# Reshaping a nanobody interface against a CoA-binding protein

A tryptophan on a target helix was touched by more side chains of the starting binder than any other residue of the site. The target was a CoA-binding protein from Actinomycetes, possibly a single domain of it, and the binder was a nanobody. All structures and binding effects here are a model's predictions, presumably sensible but never measured.

Target sequence: MIFSDPASVAVVGASDDPAKWGHWLARGALTGRDRRAVHLVNRGGGSVLSHPTVRSLSELAEAPELVVLAVPAAHVPAVVDEALAVGVRGFVGIPSGIDDRVIGRIREAGARLLGPNCLGVFDAATS

Starting nanobody: EVQLVESGGGLVQAGGSLRLSCVASGITYLSPFMAWYRQPPGNERDWVATIFLSDTAYADSVKGRFTVSRDNAKNTLYLQMNSLEPEDTATYYCWDQLRKIWGQGTLVTVSS

Structure prediction before any mutation:
């Protein structure tokens, strides 16, 4: 698994609302959909950016290589726990929304958390 | 202390133009995710426009009339407002989504 060129990415908290991180992170991820599997996760269902969503990571047939955490900080622990349970080993998050205890859980599971600087790298790497 | 300071507001007649500025101080770079909001008198603060890196989005009510832009060398976010209507009357606020800070606002009054 190569985090700079993942075979699959899930954006958890994808949104059509341009005021939210999930909108722009989903747009960025979708620019690479010809080169990798892109999944959008939205608990409300339906579509985001005219792309179908699943309601949770457990609905995916396989664990994505990378999960982008675009949910409010209060929801991050539950999403991380679900992602680890289905076998996700790579995360990207907004640093202000991730508790040190959650970071510890990611590391103890043998997974990695990439910081917000990866958001710029992620956008560039989608080419 | 990171601060956002808006300027450029004032009284303008319908059909006129204004350019708002939001200068960020106490930082070395402008956030990649910035926005403009406005609060009409007696109403809640409404989203107006977003700039994310080089990409932009606009509320339907301002599309084609307003343009958001940034100058990273000056740590400044801009809102160019053309074809102003009385319904555009509001206090306009700059928002940094990464740092979760608001500016103090600049009042725009559009007279008919």
């Amino acid at each position: 698994m190569i985090f700079s060129d993942p075979a699959s990415v899930a954006v958890v908290g994808a949104s059509d609302d341009p005021a939210k991180w999930g909108h722009w992170l989903a747009r960025g991820a979708l620019t690479g959909r010809d080169r990798r599997a892109v999944h959008l996760v939205n608990r409300g269902g339906g579509s985001v950016l005219s792309h179908p969503t699943v309601r949770s990571l457990s609905e995916l047939a396989e664990a994505p290589e990378l999960v982008v955490l675009a949910v409010p900080a209060a929801h991050v622990p539950a999403v991380v726990d679900e992602a680890l349970a289905v076998g996700v080993r790579g995360f990207v998050g907004i640093p202000s929304g991730i508790d040190d205890r959650v970071i510890g859980r990611i590391r103890e599971a043998g997974a990695r958390l990439l910081g917000p600087n990866c958001l710029g790298v992620f956008d560039a790497a989608t080419s | 202390e990171v601060q956002l300071v808006e300027s450029g507001g004032g009284l303008v007649q319908a059909g006129g133009s204004l350019r708002l500025s939001c200068v960020a101080s106490g930082i070395t770079y402008l956030s990649p995710f910035m926005a403009w909001y406005r609060q009409p008198p007696g109403n809640e603060r409404d989203w107006v426009a977003t700039i994310f890196l080089s990409d932009t989005a606009y509320a339907d009510s301002v599309k084609g009339r307003f343009t958001v832009s940034r100058d990273n060398a000056k740590n400044t976010l801009y809102l160019q407002m053309n074809s102003l209507e009385p319904e555009d009357t509001a206090t306009y606020y700059c928002w940094d989504q990464l740092r979760k800070i608001w500016g103090q606002g600049t009042l725009v009054t559009v007279s008919s």

Residues are numbered sequentially along each chain, not by an antibody scheme. That tryptophan, target W24, lay one helical turn from W21, beside the loop residues P18, A19 and K20. The nanobody met this surface with its three binding loops, CDR1 to CDR3, and its framework residue W47. Each mutant was built on the best design so far, called the baseline, and compared with it.

## 1. L98F

Binder L98, in CDR3, rested against target W21. Its replacement by phenylalanine was computed to be strongly unfavorable. The mutant could not be placed reliably on the target, so a poor fit of the rigid ring is only a guess.

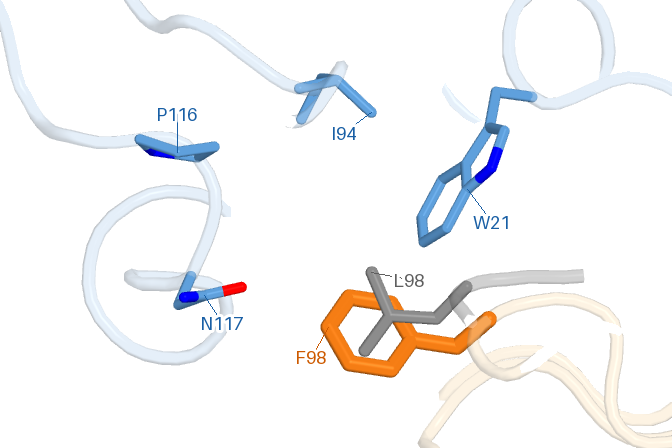
L98F near target W21, I94, P116 and N117, with the old side chain in gray, the new one in orange and target residues in blue. Here and below, any dashes link polar atoms that lie close in one sampled model; some don't hold up in repeat predictions, and the text doesn't count them.

## 2. L53F

In CDR2, L53 only grazed target D123. With phenylalanine there, the mutant came out behind in the prediction. The ring merely brushed target L119, while binder F33 lost contact with target A19, suggesting that the extra bulk brought no useful packing.

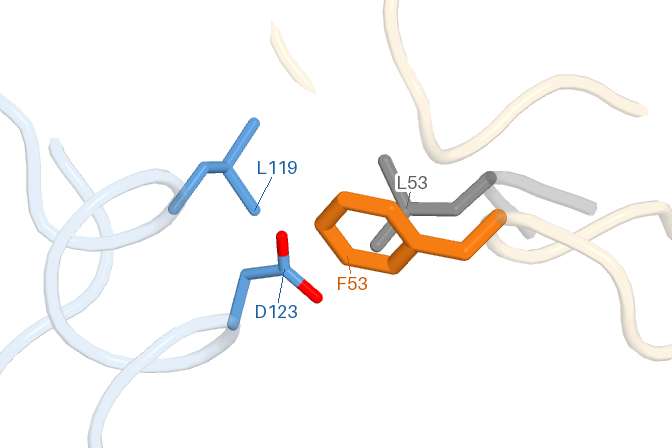
L53F beside target L119 and D123.

## 3. F33N

F33, in CDR1, lay against target A19, K20, W21 and W24. When asparagine took its place, the modelled interface deteriorated sharply, and no dependable binding arrangement emerged. A short polar amide probably could not substitute for a broad nonpolar ring against the tryptophans.

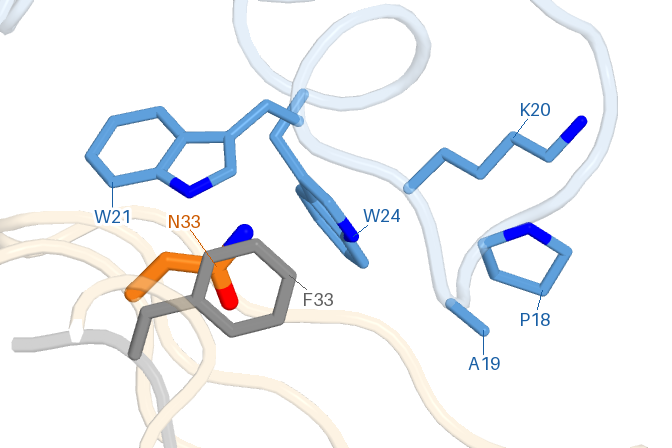
F33N with target P18, A19, K20, W21 and W24.

## 4. L30R

L30, a CDR1 residue without lasting target contact, was changed to arginine. The replacement was computed to be favorable and entered the baseline.

R30 made no consistent contact either. Elsewhere, binder P32, L53 and D55 gained packing against target L119, F122 and R27, respectively, while binder L98 left target W21. A charged residue may have suited this position better than a hydrophobic one, helping indirectly through the way the loops settled.

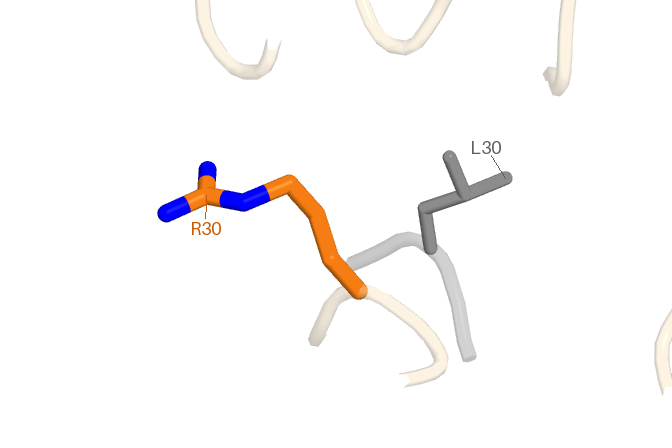
L30R, with no target residue near enough to be drawn.

## 5. F33G

Glycine removed the ring with which binder F33 touched target A19, K20, W21 and W24. This mutant came out far behind in the prediction. It had no trustworthy placement, plausibly because the replacement both stripped away nonpolar surface and loosened CDR1.

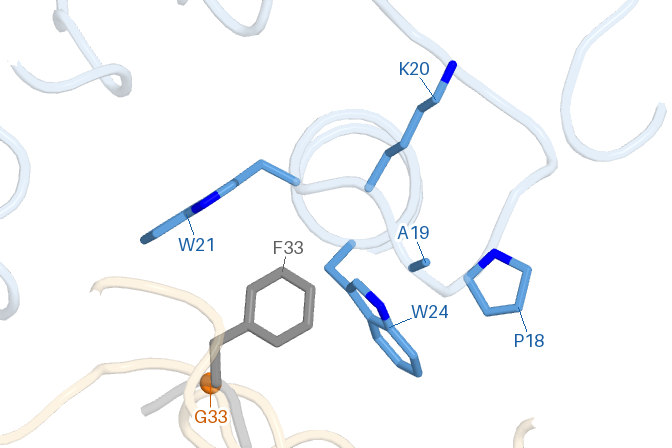
F33G with target P18, A19, K20, W21 and W24.

## 6. T56L

T56 of CDR2, in glancing contact with target W24, became leucine. The modelled interface was about as good as before, and threonine was retained. Leucine still only skimmed W24, so its added hydrophobic surface apparently went unused. Contacts elsewhere shifted without net benefit.

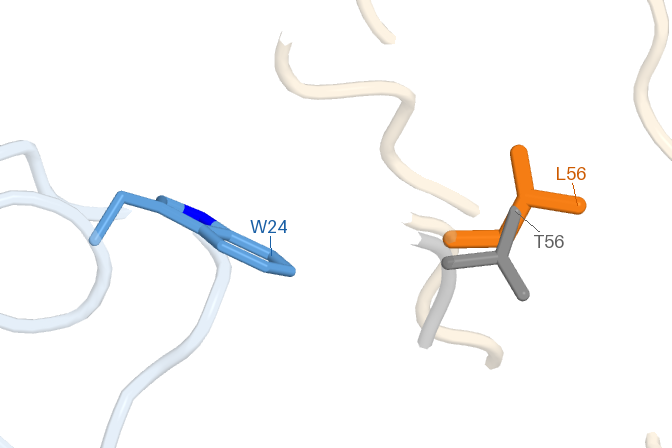
T56L beside target W24.

## 7. Q97G

In CDR3, Q97 leaned on target W21 and was replaced by glycine. The mutant came out ahead in the prediction, making L30R+Q97G the baseline.

G97 formed a backbone hydrogen bond to W21. Binder L98 moved from target P95 back to W21, and binder W47 reached target A19, although binder L53 lost target F122. Removing the side chain may have let the main chain approach the tryptophan, whose ring NH can donate a hydrogen bond.

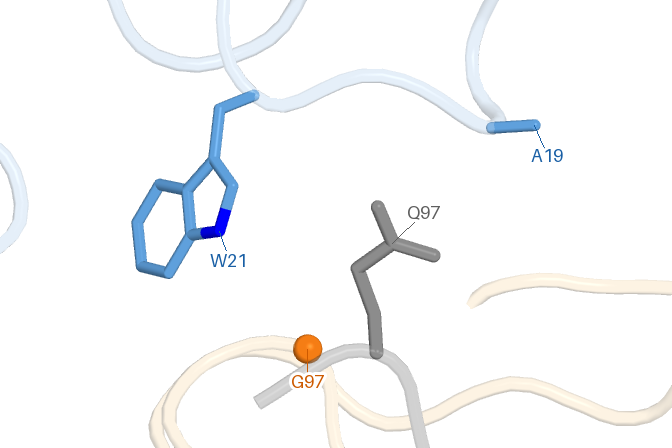
Q97G with target A19 and W21.

## 8. F33V

In this baseline, binder F33 contacted target K20, W21 and W24. Valine at the position was computed to be highly unfavorable, and no convincing complex was obtained. Valine is nonpolar but short and branched, which suggests that hydrophobicity without reach was insufficient.

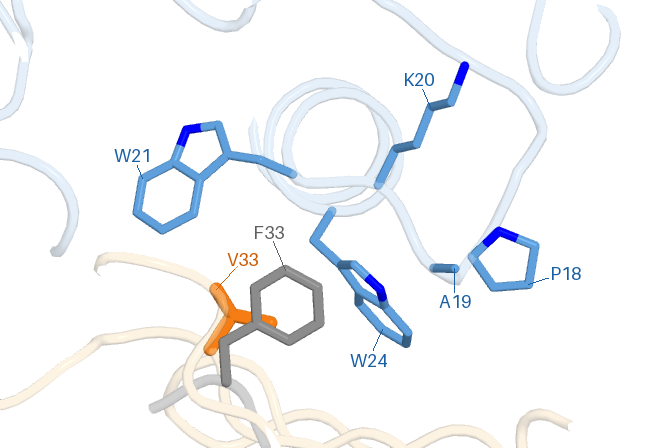
F33V with target P18, A19, K20, W21 and W24.

## 9. F33L

Leucine replaced the same CDR1 ring, which spanned target K20, W21 and W24. The modelled interface deteriorated greatly. Of those partners, L33 kept only W21. An aliphatic side chain apparently could not cover the surface served by a flat aromatic one.

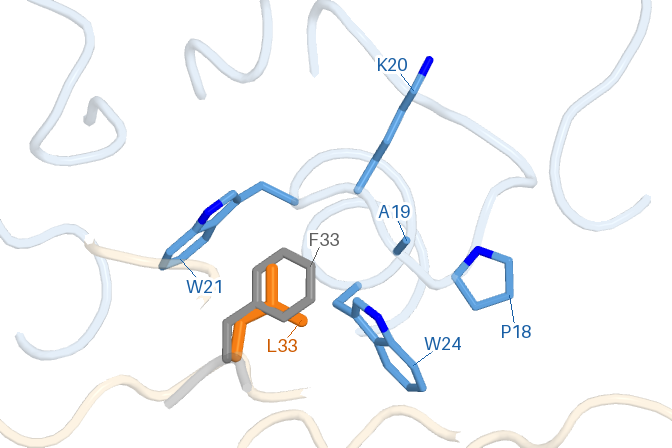
F33L with target P18, A19, K20, W21 and W24.

## 10. W95E

Binder W95, in CDR3, made only marginal contact with target A19. Changing it to glutamate put the mutant far behind in the prediction.

E95 had no persistent target partner. Binder D55 lost its packing against target R27, while binder Y29 and L98 reached target N117 and P116. These contacts do not readily explain so large a loss. The tryptophan may have supported the nanobody's own binding surface.

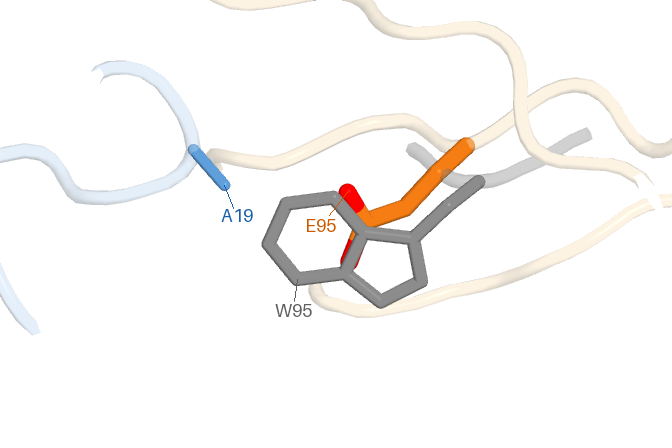
W95E near target A19.

## 11. F33Y

Tyrosine added a hydroxyl to binder F33, the ring adjoining target K20, W21 and W24. The replacement was computed to be strongly unfavorable.

Y33 kept both tryptophan contacts and hydrogen-bonded to the backbone of target P18 and A19. However, it no longer packed against K20, and P18 lost both its hydrogen bond from binder T50 and its packing with binder A57. The new bonds perhaps failed to repay the cost of accommodating a hydroxyl and removing it from water.

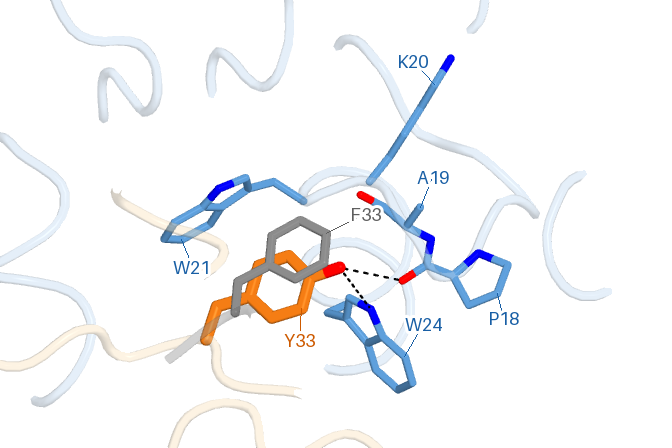
F33Y with target P18, A19, K20, W21 and W24.

## 12. A57G

A57 of CDR2 sat against target P18 and W24. On its replacement by glycine, the modelled interface improved greatly, and the baseline became L30R+A57G+Q97G.

G57 itself only brushed target W24 and R27, but binder W47, F52 and L53 gained packing against target W24, L25 and D123, respectively. Binder T50 lost its hydrogen bond to target P18, and binder W47 and D55 lost packing against target A19 and R27. Deleting a methyl group may have allowed larger neighbors to settle more closely around the helix.

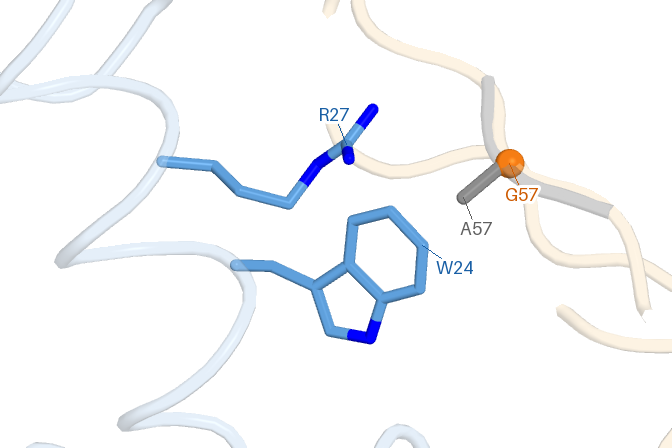
A57G near target W24 and R27, with the old binder superimposed on the new pose.

## 13. S54D

S54, in CDR2, made backbone and side-chain hydrogen bonds to target D123 and touched target A125. The aspartate mutant came out far behind in the prediction. Those interactions vanished, and D54 placed its negative charge near that of D123. Repulsion probably compounded the loss of the hydroxyl donor.

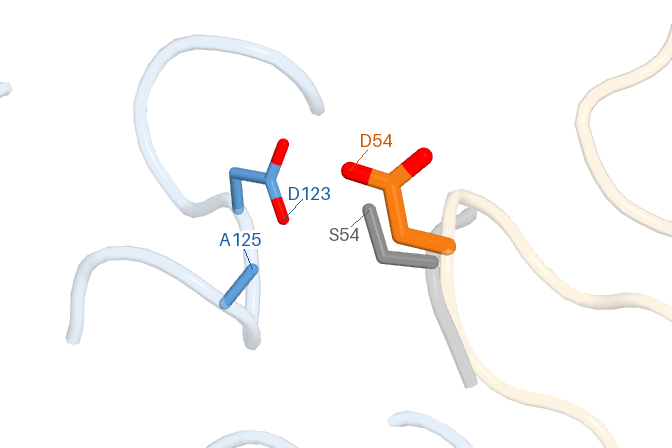
S54D beside target D123 and A125.

## 14. L53P

Binder L53, by now nestled against target L119 and D123, was changed to proline. This was computed to be very unfavorable. P53 retained only L119, and neighboring binder S54 lost contact with target A125. Proline restricts the backbone and lacks an amide hydrogen, so it may have distorted this CDR2 turn.

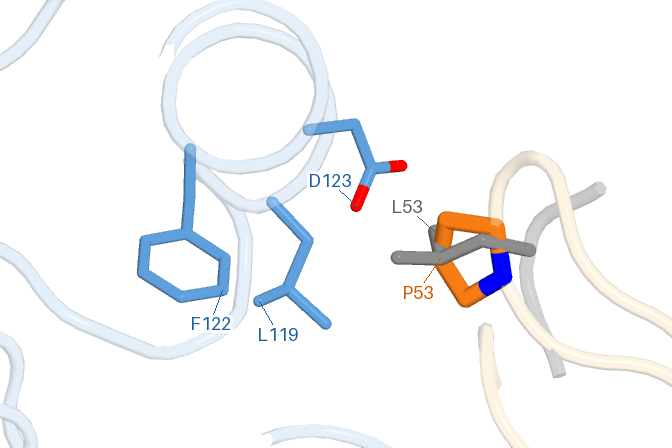
L53P with target L119, F122 and D123.

## 15. L98Y

Tyrosine replaced L98, which lay against target W21 from CDR3. The mutant came out about level in the prediction, so leucine stayed. Y98 preserved the W21 contact. An aromatic ring was therefore tolerable here, and the contrast with L98F could reflect either the hydroxyl or the altered baseline.

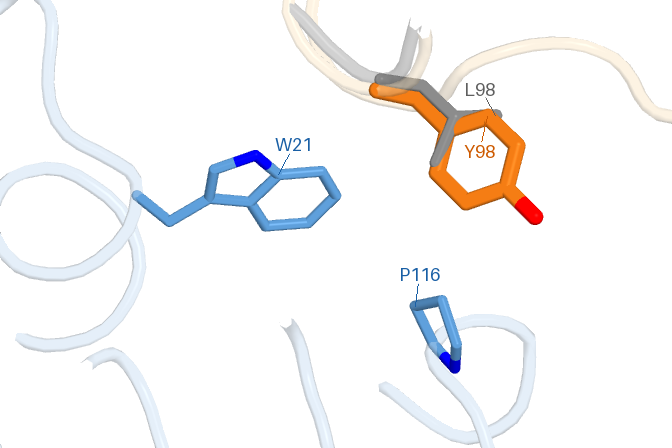
L98Y near target W21 and P116.

## 16. L53F

Phenylalanine was introduced at binder position 53 in the current baseline, where leucine contacted target L119 and D123. The modelled interface deteriorated.

F53 packed against target L119 and G120, leaving D123. Despite some gains elsewhere, binder S54 lost target A125 and binder D55 lost target W24. The larger ring probably nudged CDR2 out of its preferred position.

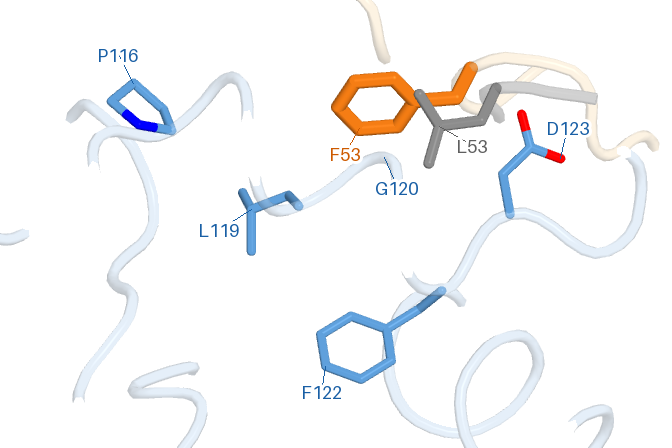
L53F with target P116, L119, G120, F122 and D123.

## 17. S54G

Binder S54, hydrogen-bonded to target D123 and resting on A125, was reduced to glycine. The replacement was computed to be highly unfavorable. G54 kept only a faint contact with D123. Because no charge was introduced, the result suggests that the serine's own interactions mattered, beyond any repulsion in S54D.

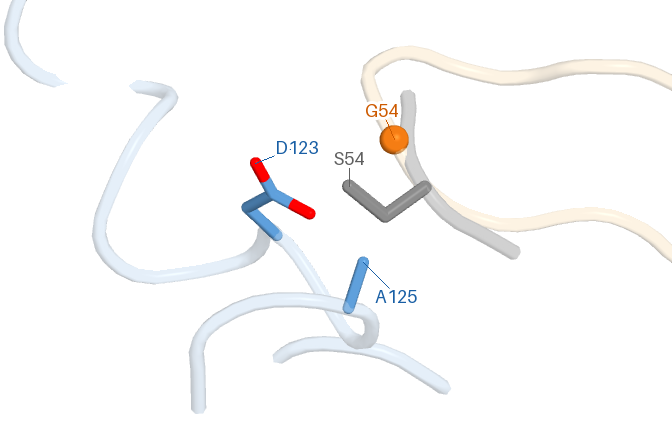
S54G beside target D123 and A125.

## The resulting design and what the target wants

The best design was L30R+A57G+Q97G, which came out far ahead of the starting nanobody in the prediction and had a confidently modelled interface.

Final nanobody: EVQLVESGGGLVQAGGSLRLSCVASGITYRSPFMAWYRQPPGNERDWVATIFLSDTGYADSVKGRFTVSRDNAKNTLYLQMNSLEPEDTATYYCWDGLRKIWGQGTLVTVSS

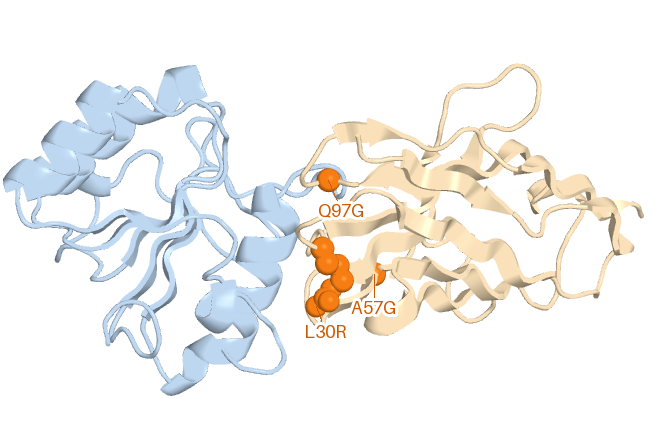
The whole final complex, with the target in pale blue, the binder in pale orange and the side chains that differ from the start as orange spheres.

In the final model, target W21 was surrounded by binder P32, F33, F52 and L98 and hydrogen-bonded to the G97 backbone. Target W24 was covered by binder F33, W47, T50, F52 and D55. Nearby, target R27 formed a salt bridge with binder D55 and a backbone hydrogen bond with binder T56.

The predictions favor a binder that spans both target tryptophans with phenylalanine at position 33 and offers target D123 a small hydrogen-bond donor, serine, at 54. They also favor leucine at 53, tryptophan over glutamate at 95, and arginine over leucine at 30, away from direct contact. Glycine is preferred at 57 and 97, probably because it lets neighboring side chains or the backbone approach the target. Position 56 accepts threonine or leucine, and 98 accepts leucine or tyrosine.

The same predictions argue against shrinking or hydroxylating the ring at 33, placing phenylalanine or proline at 53, and removing the side chain or adding a negative charge at 54. Phenylalanine at 98 was also disfavored, at least in the starting design. Overall, they favor keeping the aromatic contacts and making room for them to fit, rather than adding bulk at the interface.